The target is 6-carboxytetrahydropterin synthase from Phytoactinopolyspora mesophila.

Target sequence: MSIHIDHDHMISRASTHHARRVHGHDWEVSWLPEQQLTRNKAITAMTLAEIVATKTADGGLHCDDPDWSLIDTLASELGLTGPAAVASLGA

Starting nanobody, numbered sequentially along the chain: QVQLVESGGGLAQAGGSLRLSCAASGRISSNSILAWFRQPPGKEREFVAAGFLNGAVSYYADSVKGRFTISRDNAKNTVYLQMNSLKPEDTAVYYCAALNGLRLLDEGEYDYWGQGTQVTVSS

Backbone model:
Amino acid sequence: MSIHIDHDHMISRASTHHARRVHGHDWEVSWLPEQQLTRNKAITAMTLAEIVATKTADGGLHCDDPDWSLIDTLASELGLTGPAAVASLGA
Amino acid sequence: QVQLVESGGGLAQAGGSLRLSCAASGRISSNSILAWFRQPPGKEREFVAAGFLNGAVSYYADSVKGRFTISRDNAKNTVYLQMNSLKPEDTAVYYCAALNGLRLLDEGEYDYWGQGTQVTVSS
């Protein structure tokens, strides 16, 4: 489970999502369209994408999964709840 | 308070392998991130790899993808960097760092740093 990062791109290995650097220091992430993000928030968004894709491949994200604590924390940096982030990644 | 101890550096031939270790002590969450940075001679410190102690996600700089692999022993709060197919360009002091929070890849965001371990790759 990994994310590969270079100067202009971030690629999730478990999901189809990606991030790209746009003008200046702003980033856009494929599952958060039309939002410009700081680099750290783009990393957070890509981390969520990787976690959720891996859980989906392993039989789904159950309500008592210990990773919900991490998912909720990461989503809050993006102004989302964990469940809202998971729903957006599944759409 | 967290203390970090790197080990495993040394001399390698090009094409060879080394394994670095970073042991964390003190109060550290399994959701904490340990990272490897390196400073080549005469250059700025650069990101190499990072991962959650719980193994949820790993991150790699493009320059090391496919050659370096991060792993961990969560029971020992230790992260390893397996370095394969070493190149002379990998010569650097390698530093372990711990992230207090979820801001990754920016060295200014890391709260704790080790002393560094020298890796030298001869041609």
């Amino acid at each position: 489970m990994s994310i590969h990062i270079d100067h202009d791109h971030m690629i999730s290995r478990a999901s189809t999502h990606h991030a790209r650097r746009v003008h200046g220091h702003d980033w856009e992430v494929s599952w958060l369209p039309e939002q410009q993000l700081t680099r750290n928030k783009a990393i957070t968004a890509m981390t969520l994408a990787e976690i959720v894709a891996t859980k989906t491949a392993d039989g789904g994200l159950h309500c008592d999964d210990p990773d919900w604590s991490l998912i909720d924390t990461l989503a809050s940096e993006l102004g989302l709840t964990g469940p809202a982030a998971v729903a957006s990644l599944g759409a | 308070q967290v203390q970090l101890v790197e080990s495993g550096g040394g001399l390698a031939q090009a094409g060879g392998s080394l394994r670095l270790s970073c042991a964390a002590s003190g109060r550290i969450s399994s959701n904490s991130i340990l990272a490897w940075f390196r400073q080549p001679p005469g250059k700025e410190r650069e990101f190499v790899a990072a991962g959650f102690l719980n193994g949820a996600v790993s991150y790699y700089a493009d320059s090391v993808k496919g050659r370096f692999t991060i792993s961990r022993d969560n029971a020992k709060n230790t992260v390893y960097l397996q370095m394969n197919s070493l190149k002379p360009e990998d010569t650097a002091v390698y530093y372990c760092a711990a992230l207090n929070g979820l801001r990754l890849l920016d060295e200014g965001e890391y709260d704790y740093w080790g002393q560094g371990t020298q890796v030298t790759v001869s041609s």

All structures and effects described here are computed predictions, not measurements, and real binding may differ.

What happens when the binder's CDR2 loop takes A56P and S58T, given that A56 grazes target M1 and L70, and S58 forms backbone hydrogen bonds with target M1 and I3? The pair is predicted to be very damaging, so the starting design stays. No reliable binding pose emerges. Proline restricts the backbone and threonine branches close to it, so either could disturb the pairing of the two chains.

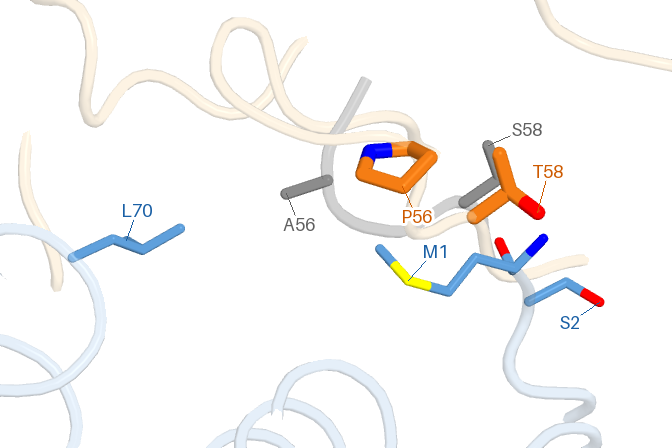
S58T and A56P overlaid on the earlier pose near target M1, S2 and L70, with old side chains gray, new ones orange and target residues blue. The close-ups each come from a single predicted structure, whose polar contacts are dashed; the text goes by what most predictions agree on, which may be fewer bonds.

Does the answer change if A56P and S58T come with V57Y, replacing a binder valine that rests against target I3, T47, E50 and I51? Binding is again predicted to weaken greatly, and the starting design is retained. This variant cannot be placed with confidence either. Whatever the tyrosine does by itself, it does not make up for the other two mutations.

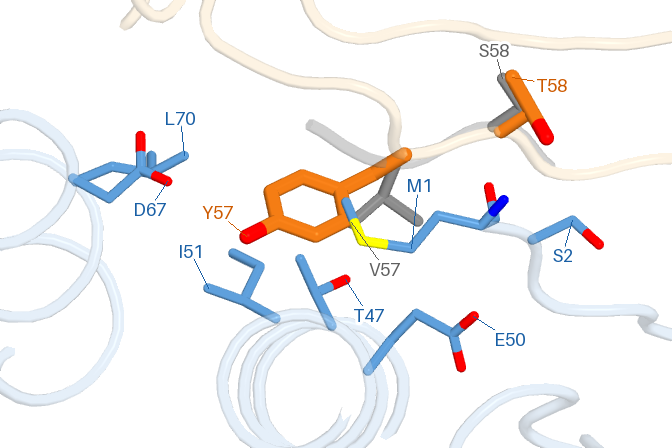
V57Y and S58T overlaid on the earlier pose near target M1, T47, E50 and I51.

What about A56P together with I33V, G55Y and G101T? Binder G55 only brushes target M1, A56 lightly touches target M1 and L70, and I33 and G101 have no stable contacts. The set is predicted to be advantageous and becomes the best design so far.

The new Y55 lies against target M1, I51, D67 and L70 and hydrogen bonds to D67, while P56 rests on target M1. Binder V57 loses target I3, T47 and E50. An aromatic ring where there was no side chain plausibly explains the gain, though no mutation is isolated. Proline can evidently fit at 56, which casts suspicion on S58T in the earlier rounds.

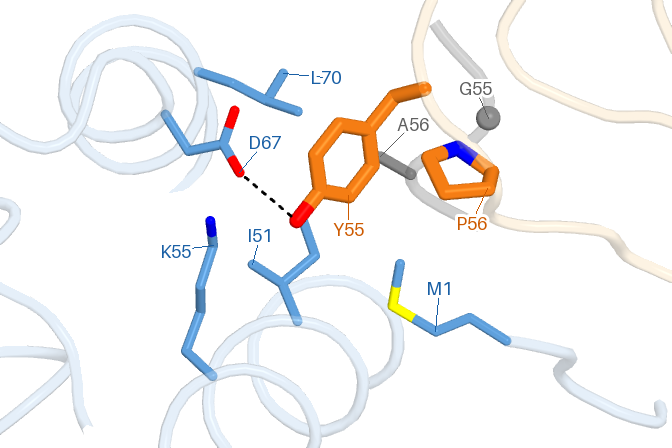
G55Y and A56P beside target M1, I51, D67 and L70.

How does V57Y fare alone in this design, where the valine contacts only target M1? It is predicted to strengthen binding greatly and is carried forward.

Y57 keeps the M1 contact, reaches I51, T54 and L70 on the target's helices, and hydrogen bonds to target D67. Binder Y55 gives up that bond, along with its contacts to M1 and I51. Elsewhere, binder N31 gains a hydrogen bond to target T73, and binder L102 and L105 meet target L74 and I5, respectively. Tyrosine probably suits this site because its ring covers nonpolar side chains while its hydroxyl reaches a carboxylate.

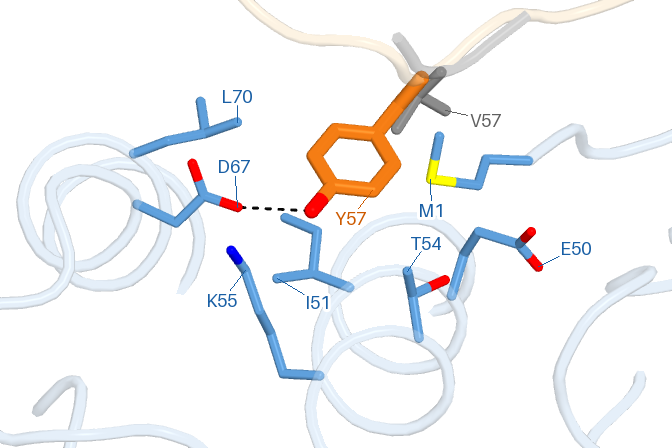
V57Y among target M1, I51, T54, D67 and L70.

What follows from S32L and P56R, when S32 in CDR1 has no lasting target contact and P56 leans on target M1? Together they are predicted to strengthen binding, and both are kept. R56 still touches M1 and adds a salt bridge to target D58, although it also nears the positive target K55. The bond from binder N31 to target T73 goes, as does the contact of binder L105 with target I5. The salt bridge may help, but so may an indirect effect of L32, which makes no stable contact.

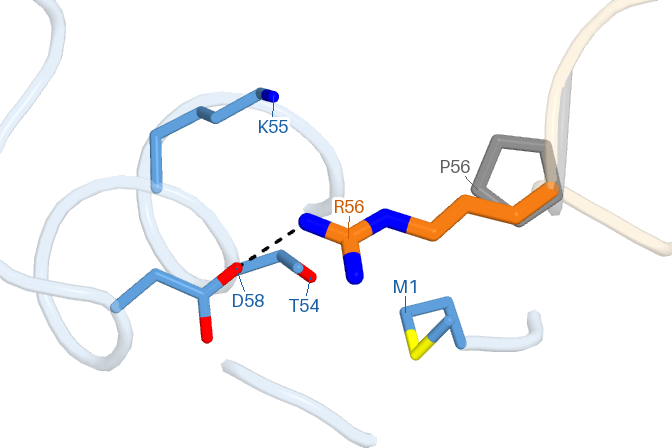
P56R beside target M1, T54, K55 and D58.

Binder N31 now skims target L70 and T73, and Y55 sits against target D67 and L70, so what do N31I and Y55R do? They are predicted to be highly damaging and are dropped. The variant has no dependable pose. Arginine might seem a natural partner for D67, but it may cover L70 less well than a ring does; the isoleucine could also be responsible.

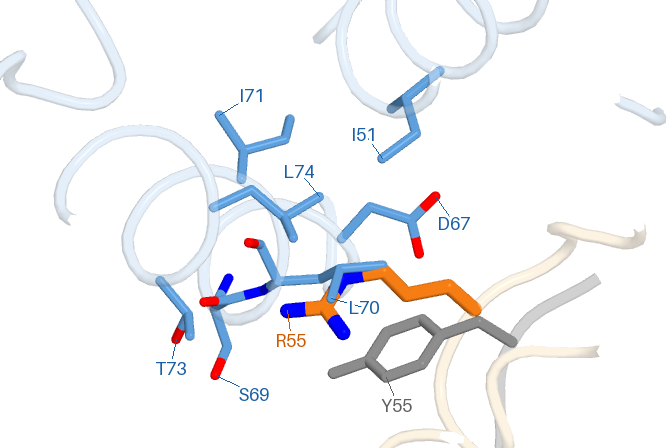
Y55R overlaid on the earlier pose near target I51, D67 and L70.

Does S58E matter, given that the serine holds target M1 and I3 through its backbone? The mutation is predicted to weaken binding, so serine stays. E58 makes the same backbone hydrogen bonds, and the contacts therefore do not explain the loss. A long, charged side chain may be less comfortable here than a small, neutral one.

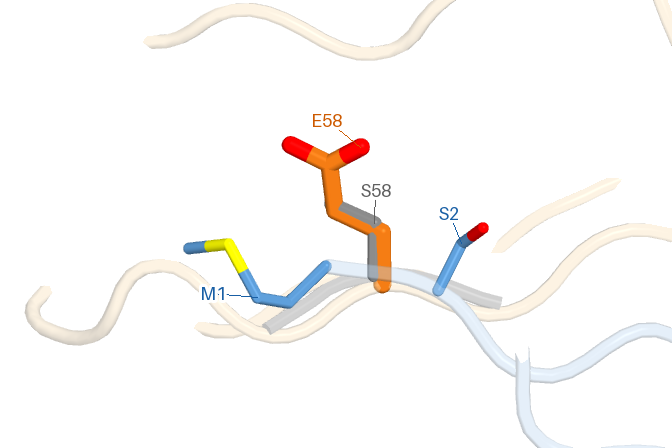
S58E next to target M1 and S2.

What if Y59G is combined with T101Q, R103T and L104V in CDR3? Binder Y59 lies across target I3, I5 and I43 and hydrogen bonds to target T47, whereas T101 just reaches target E77, and R103 and L104 graze target N40. Binding is predicted to weaken sharply, and none of the mutations is kept. No convincing complex forms. Losing a ring that spans the target's strand and helix is a likely cause, but the CDR3 changes may contribute.

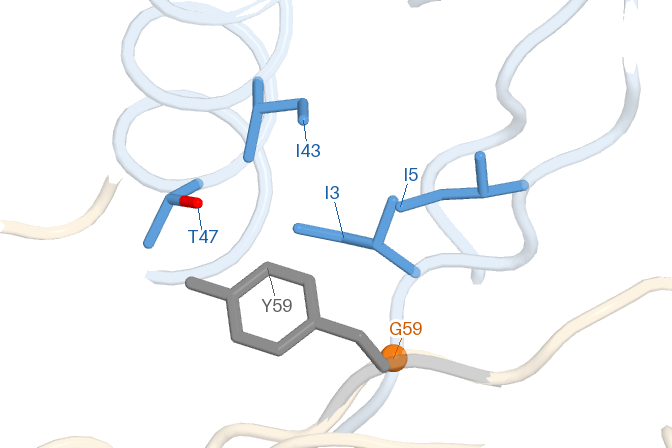
Y59G overlaid on the earlier pose near target I3, I5, I43 and T47.

What does L104V do by itself, when the leucine hardly touches target N40? Even this conservative mutation is predicted to be very damaging, and leucine remains. V104 actually makes closer contact with N40, so the contacts offer no clear explanation. Perhaps branching next to the backbone alters the shape CDR3 prefers. The previous round's loss therefore cannot be assigned to Y59G alone.

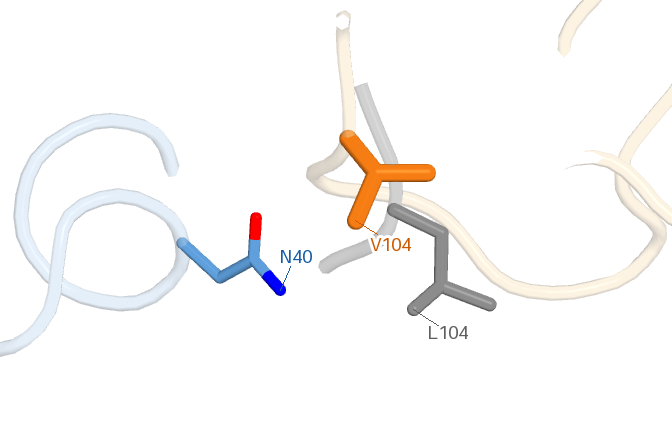
L104V next to target N40.

How does the design respond to Y55R, R56G and L104I? Binder Y55 contacts target D67 and L70, R56 touches target M1 and pairs with target D58, and L104 brushes target N40. The combination is predicted to weaken binding severely and is discarded. With the pose uncertain, several causes are possible: the ring at 55 is gone, glycine cannot form the salt bridge, and isoleucine branches near the backbone just as valine does.

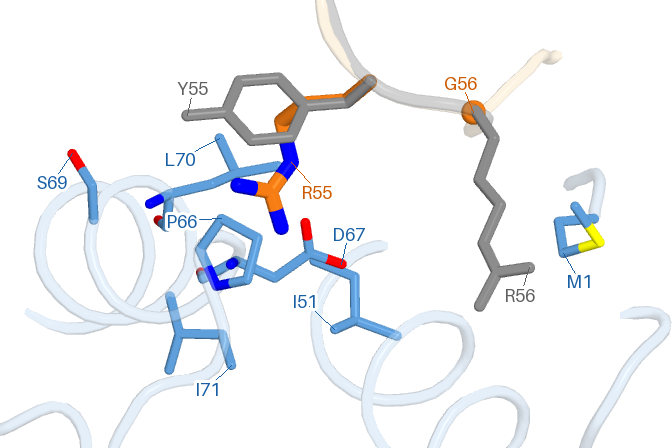
Y55R and R56G overlaid on the earlier pose near target M1, I51, D67 and L70.

What comes of Y55K, Y57L, Y59E and R103V? Between them, the binder's tyrosines cover target M1, I3, I5, I43, I51, T54 and L70 and hydrogen bond to target D67 and T47, while R103 lightly touches target N40. This round is predicted to be strongly damaging, leaving the best design so far unchanged. No trustworthy pose results. Exchanging rings for charged or smaller side chains probably suits this largely nonpolar surface poorly, though the individual effects cannot be separated.

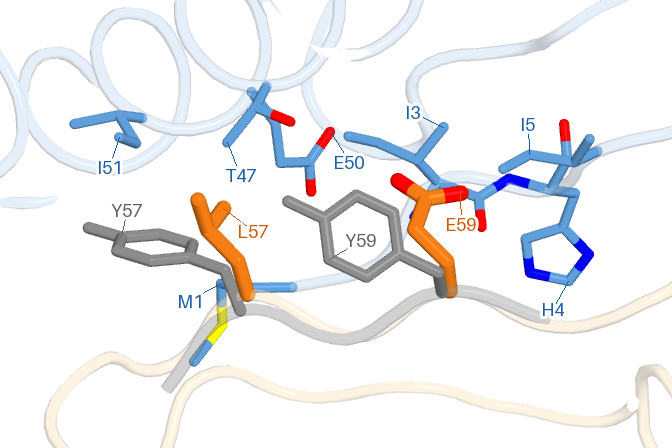
Y57L and Y59E overlaid on the earlier pose near target M1, I3, I5, T47 and I51.

What is the effect of R56P, R103N and G108E? Binder R56 touches target M1 and bridges to target D58 near K55, R103 grazes target N40, and G108 has no stable contact. The mutations are predicted to be advantageous and enter the best design so far.

P56 keeps the M1 contact and sheds both the salt bridge and the nearby like charge, so that bridge appears dispensable. N103 settles against target N40 and hydrogen bonds to it, and binder D106 bonds to N40 too. Binder L102 gains target I43, while L105 moves from I43 to target R39. A short amide may fit N40 better than a long arginine does, but this round does not isolate that change.

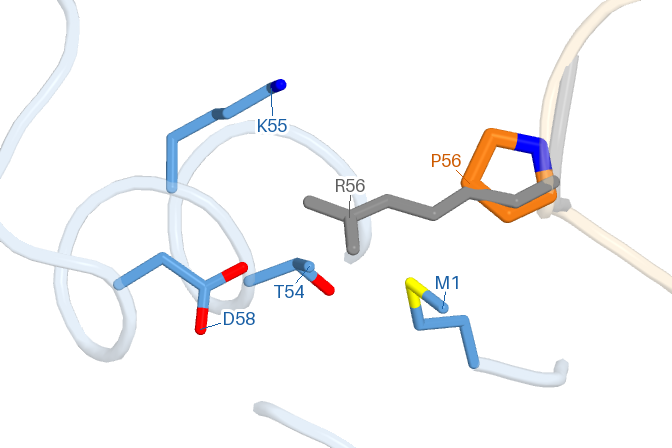
R56P beside target M1, T54, K55 and D58.

What happens if Y55G, P56A and Y57V restore the starting CDR2, with L104I added? The outgoing CDR2 residues together engage target M1, I51, T54, D67 and L70, and L104 now rests on target I43. Predicted binding weakens greatly, and the variant is set aside. It has no well-defined pose. Removing both rings probably strips away much of the contact with the target's helices, and isoleucine at 104 may add to the cost.

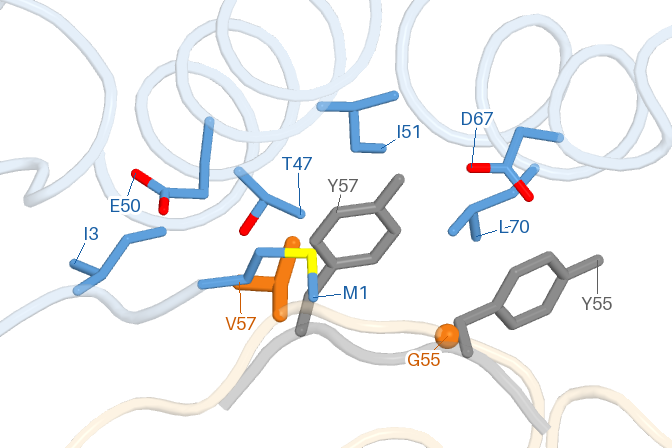
Y57V and Y55G overlaid on the earlier pose near target M1, I51, D67 and L70.

How do Y57M, S58N and L104M compare with the residues they replace? Binder Y57 contacts target M1, I51, T54 and L70 and bonds to target D67, S58 pairs with the target's backbone, and L104 touches target I43. The set is predicted to be damaging and is not adopted.

M57 lies against target M1, T47, E50 and I51, N58 preserves the backbone bonds, and M104 finds no steady partner. Binder Y55 recovers target M1, I51 and the D67 bond, but binder F52 loses target L70 and L102 loses target T47. Y55 may be partly standing in for the missing tyrosine, which could limit the loss.

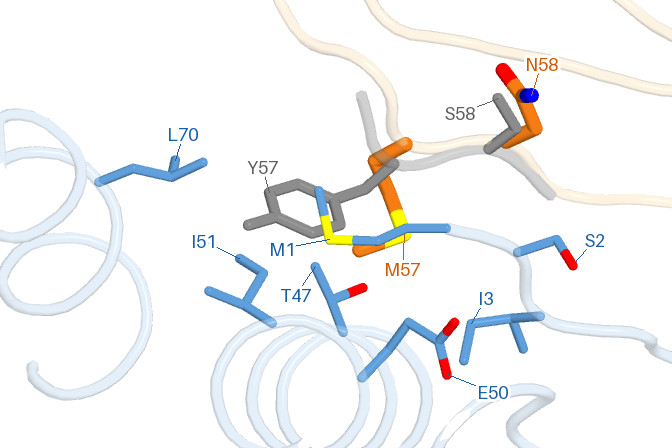
Y57M and S58N among target M1, I3, T47, E50 and I51.

Binder N103 hydrogen bonds to target N40 and L105 leans on target R39, so where do N103R and L105Q lead? They are predicted to weaken binding greatly, and neither is kept. The binder shifts on the target, with R103 scarcely reaching N40 and Q105 making no stable contact. Binder D106 loses its salt bridge to target R39, L102 loses target I43, and even Y57 loses target T54. Since earlier leading designs carry R103, the loss of a nonpolar side chain at 105 is a reasonable suspect, though it is not tested alone.

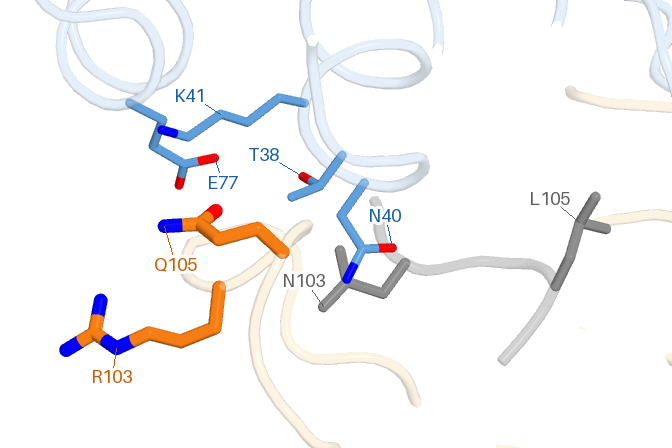
L105Q and N103R near target T38, N40, K41 and E77, with the previous binder overlaid on the new pose.

What about F52M and Y57W, where F52 rests on target L70 and Y57 spans target M1, I51, T54 and L70 while bonding to D67? The pair is predicted to be very damaging and is rejected. The binder cannot be positioned reliably. Tryptophan is bulkier than tyrosine and lacks its hydroxyl, while methionine replaces a rigid ring with a flexible chain; either could spoil the fit around target L70.

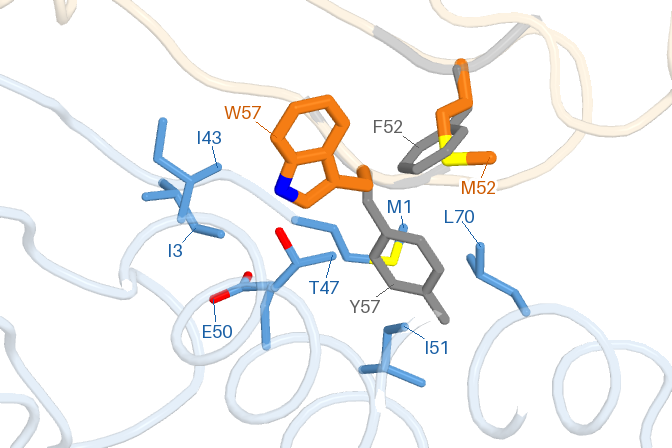
Y57W and F52M overlaid on the earlier pose near target M1, T47, I51 and L70.

How do P56S, L105R and D106T play out? Binder P56 touches target M1, L105 lies against target R39, and D106 forms a salt bridge with R39 and a hydrogen bond with target N40. Binding is predicted to become far weaker, so the best design so far stands. No credible pose is found. Adding a positive charge and removing a negative one beside R39 could cause repulsion, and serine may also loosen CDR2.

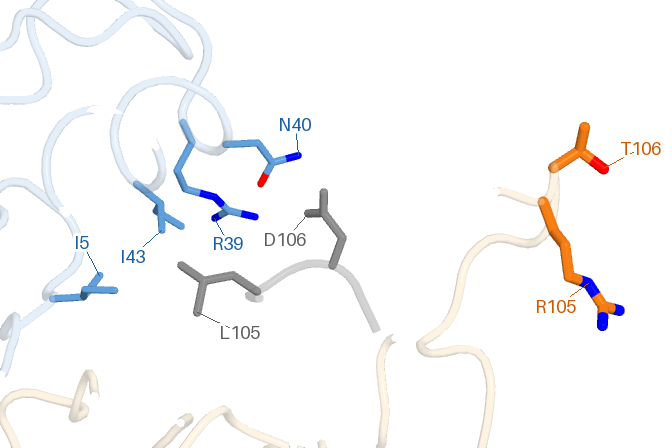
D106T and L105R overlaid on the earlier pose near target I5, R39, N40 and I43.

What results from Y57V, L104I and E109D? Binder Y57 reaches from target M1 to I51, T54, D67 and L70, L104 contacts target I43, and E109 has no lasting contact. These mutations are predicted to weaken binding and are left out. V57 touches only M1, I104 stays on I43 and is joined there by binder L105, and D109 remains unengaged. The lost reach at 57 is the likeliest reason, in keeping with the earlier predicted gain from V57Y alone.

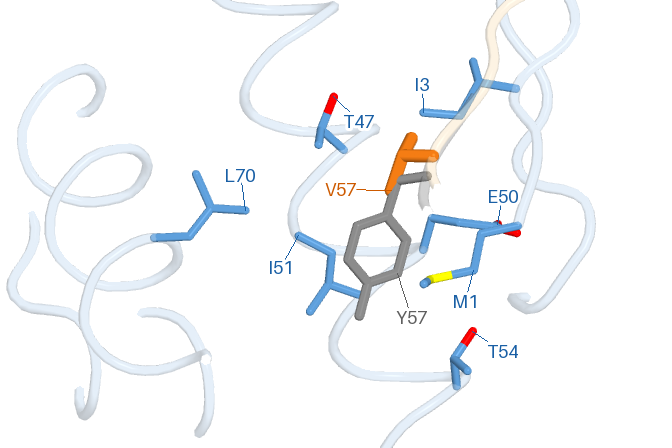
Y57V among target M1, I51, T54 and L70.

The best design overall carries S32L, I33V, G55Y, A56P, V57Y, G101T, R103N and G108E. Its interface is modelled with confidence, and it is predicted to bind far more strongly than the starting nanobody.

Final sequence: QVQLVESGGGLAQAGGSLRLSCAASGRISSNLVLAWFRQPPGKEREFVAAGFLNYPYSYYADSVKGRFTISRDNAKNTVYLQMNSLKPEDTAVYYCAALNTLNLLDEEEYDYWGQGTQVTVSS

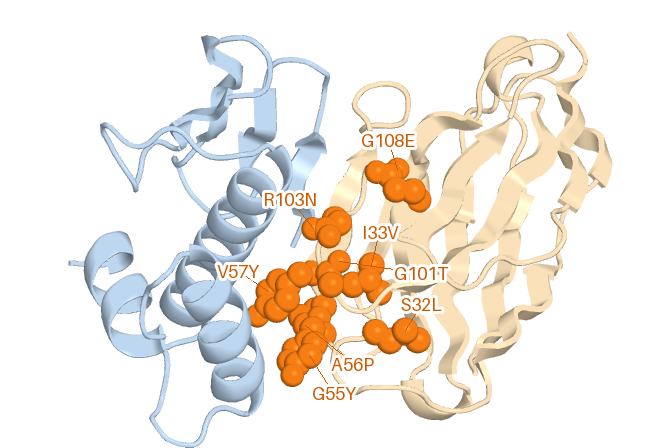
The final complex, with the target pale blue, the binder pale orange and side chains that differ from the start as orange spheres.

The predictions favor a binder that pairs its backbone with the target's N-terminal strand and lays aromatic rings across the neighboring helices. Binder S58, Y60 and D62 supply the backbone bonds to target M1, I3 and I5, with serine preferred among the residues tried at 58. Tyrosine at 57 has the clearest support, covering nonpolar surface while bonding to target D67. The rings of binder F52, Y55 and Y59 also appear useful, although that evidence comes from combined mutations. Position 56 accommodates proline or arginine.

In CDR3, the predictions favor leucines at 102, 104 and 105 against the target's helices, with N103 and D106 as polar partners for target N40 and R39. They argue directly against glutamate at binder position 58 and valine at 104. Less directly, they discourage threonine at 58, charged replacements for the tyrosines, a smaller residue or tryptophan at 57, and a polar or positive residue at 105.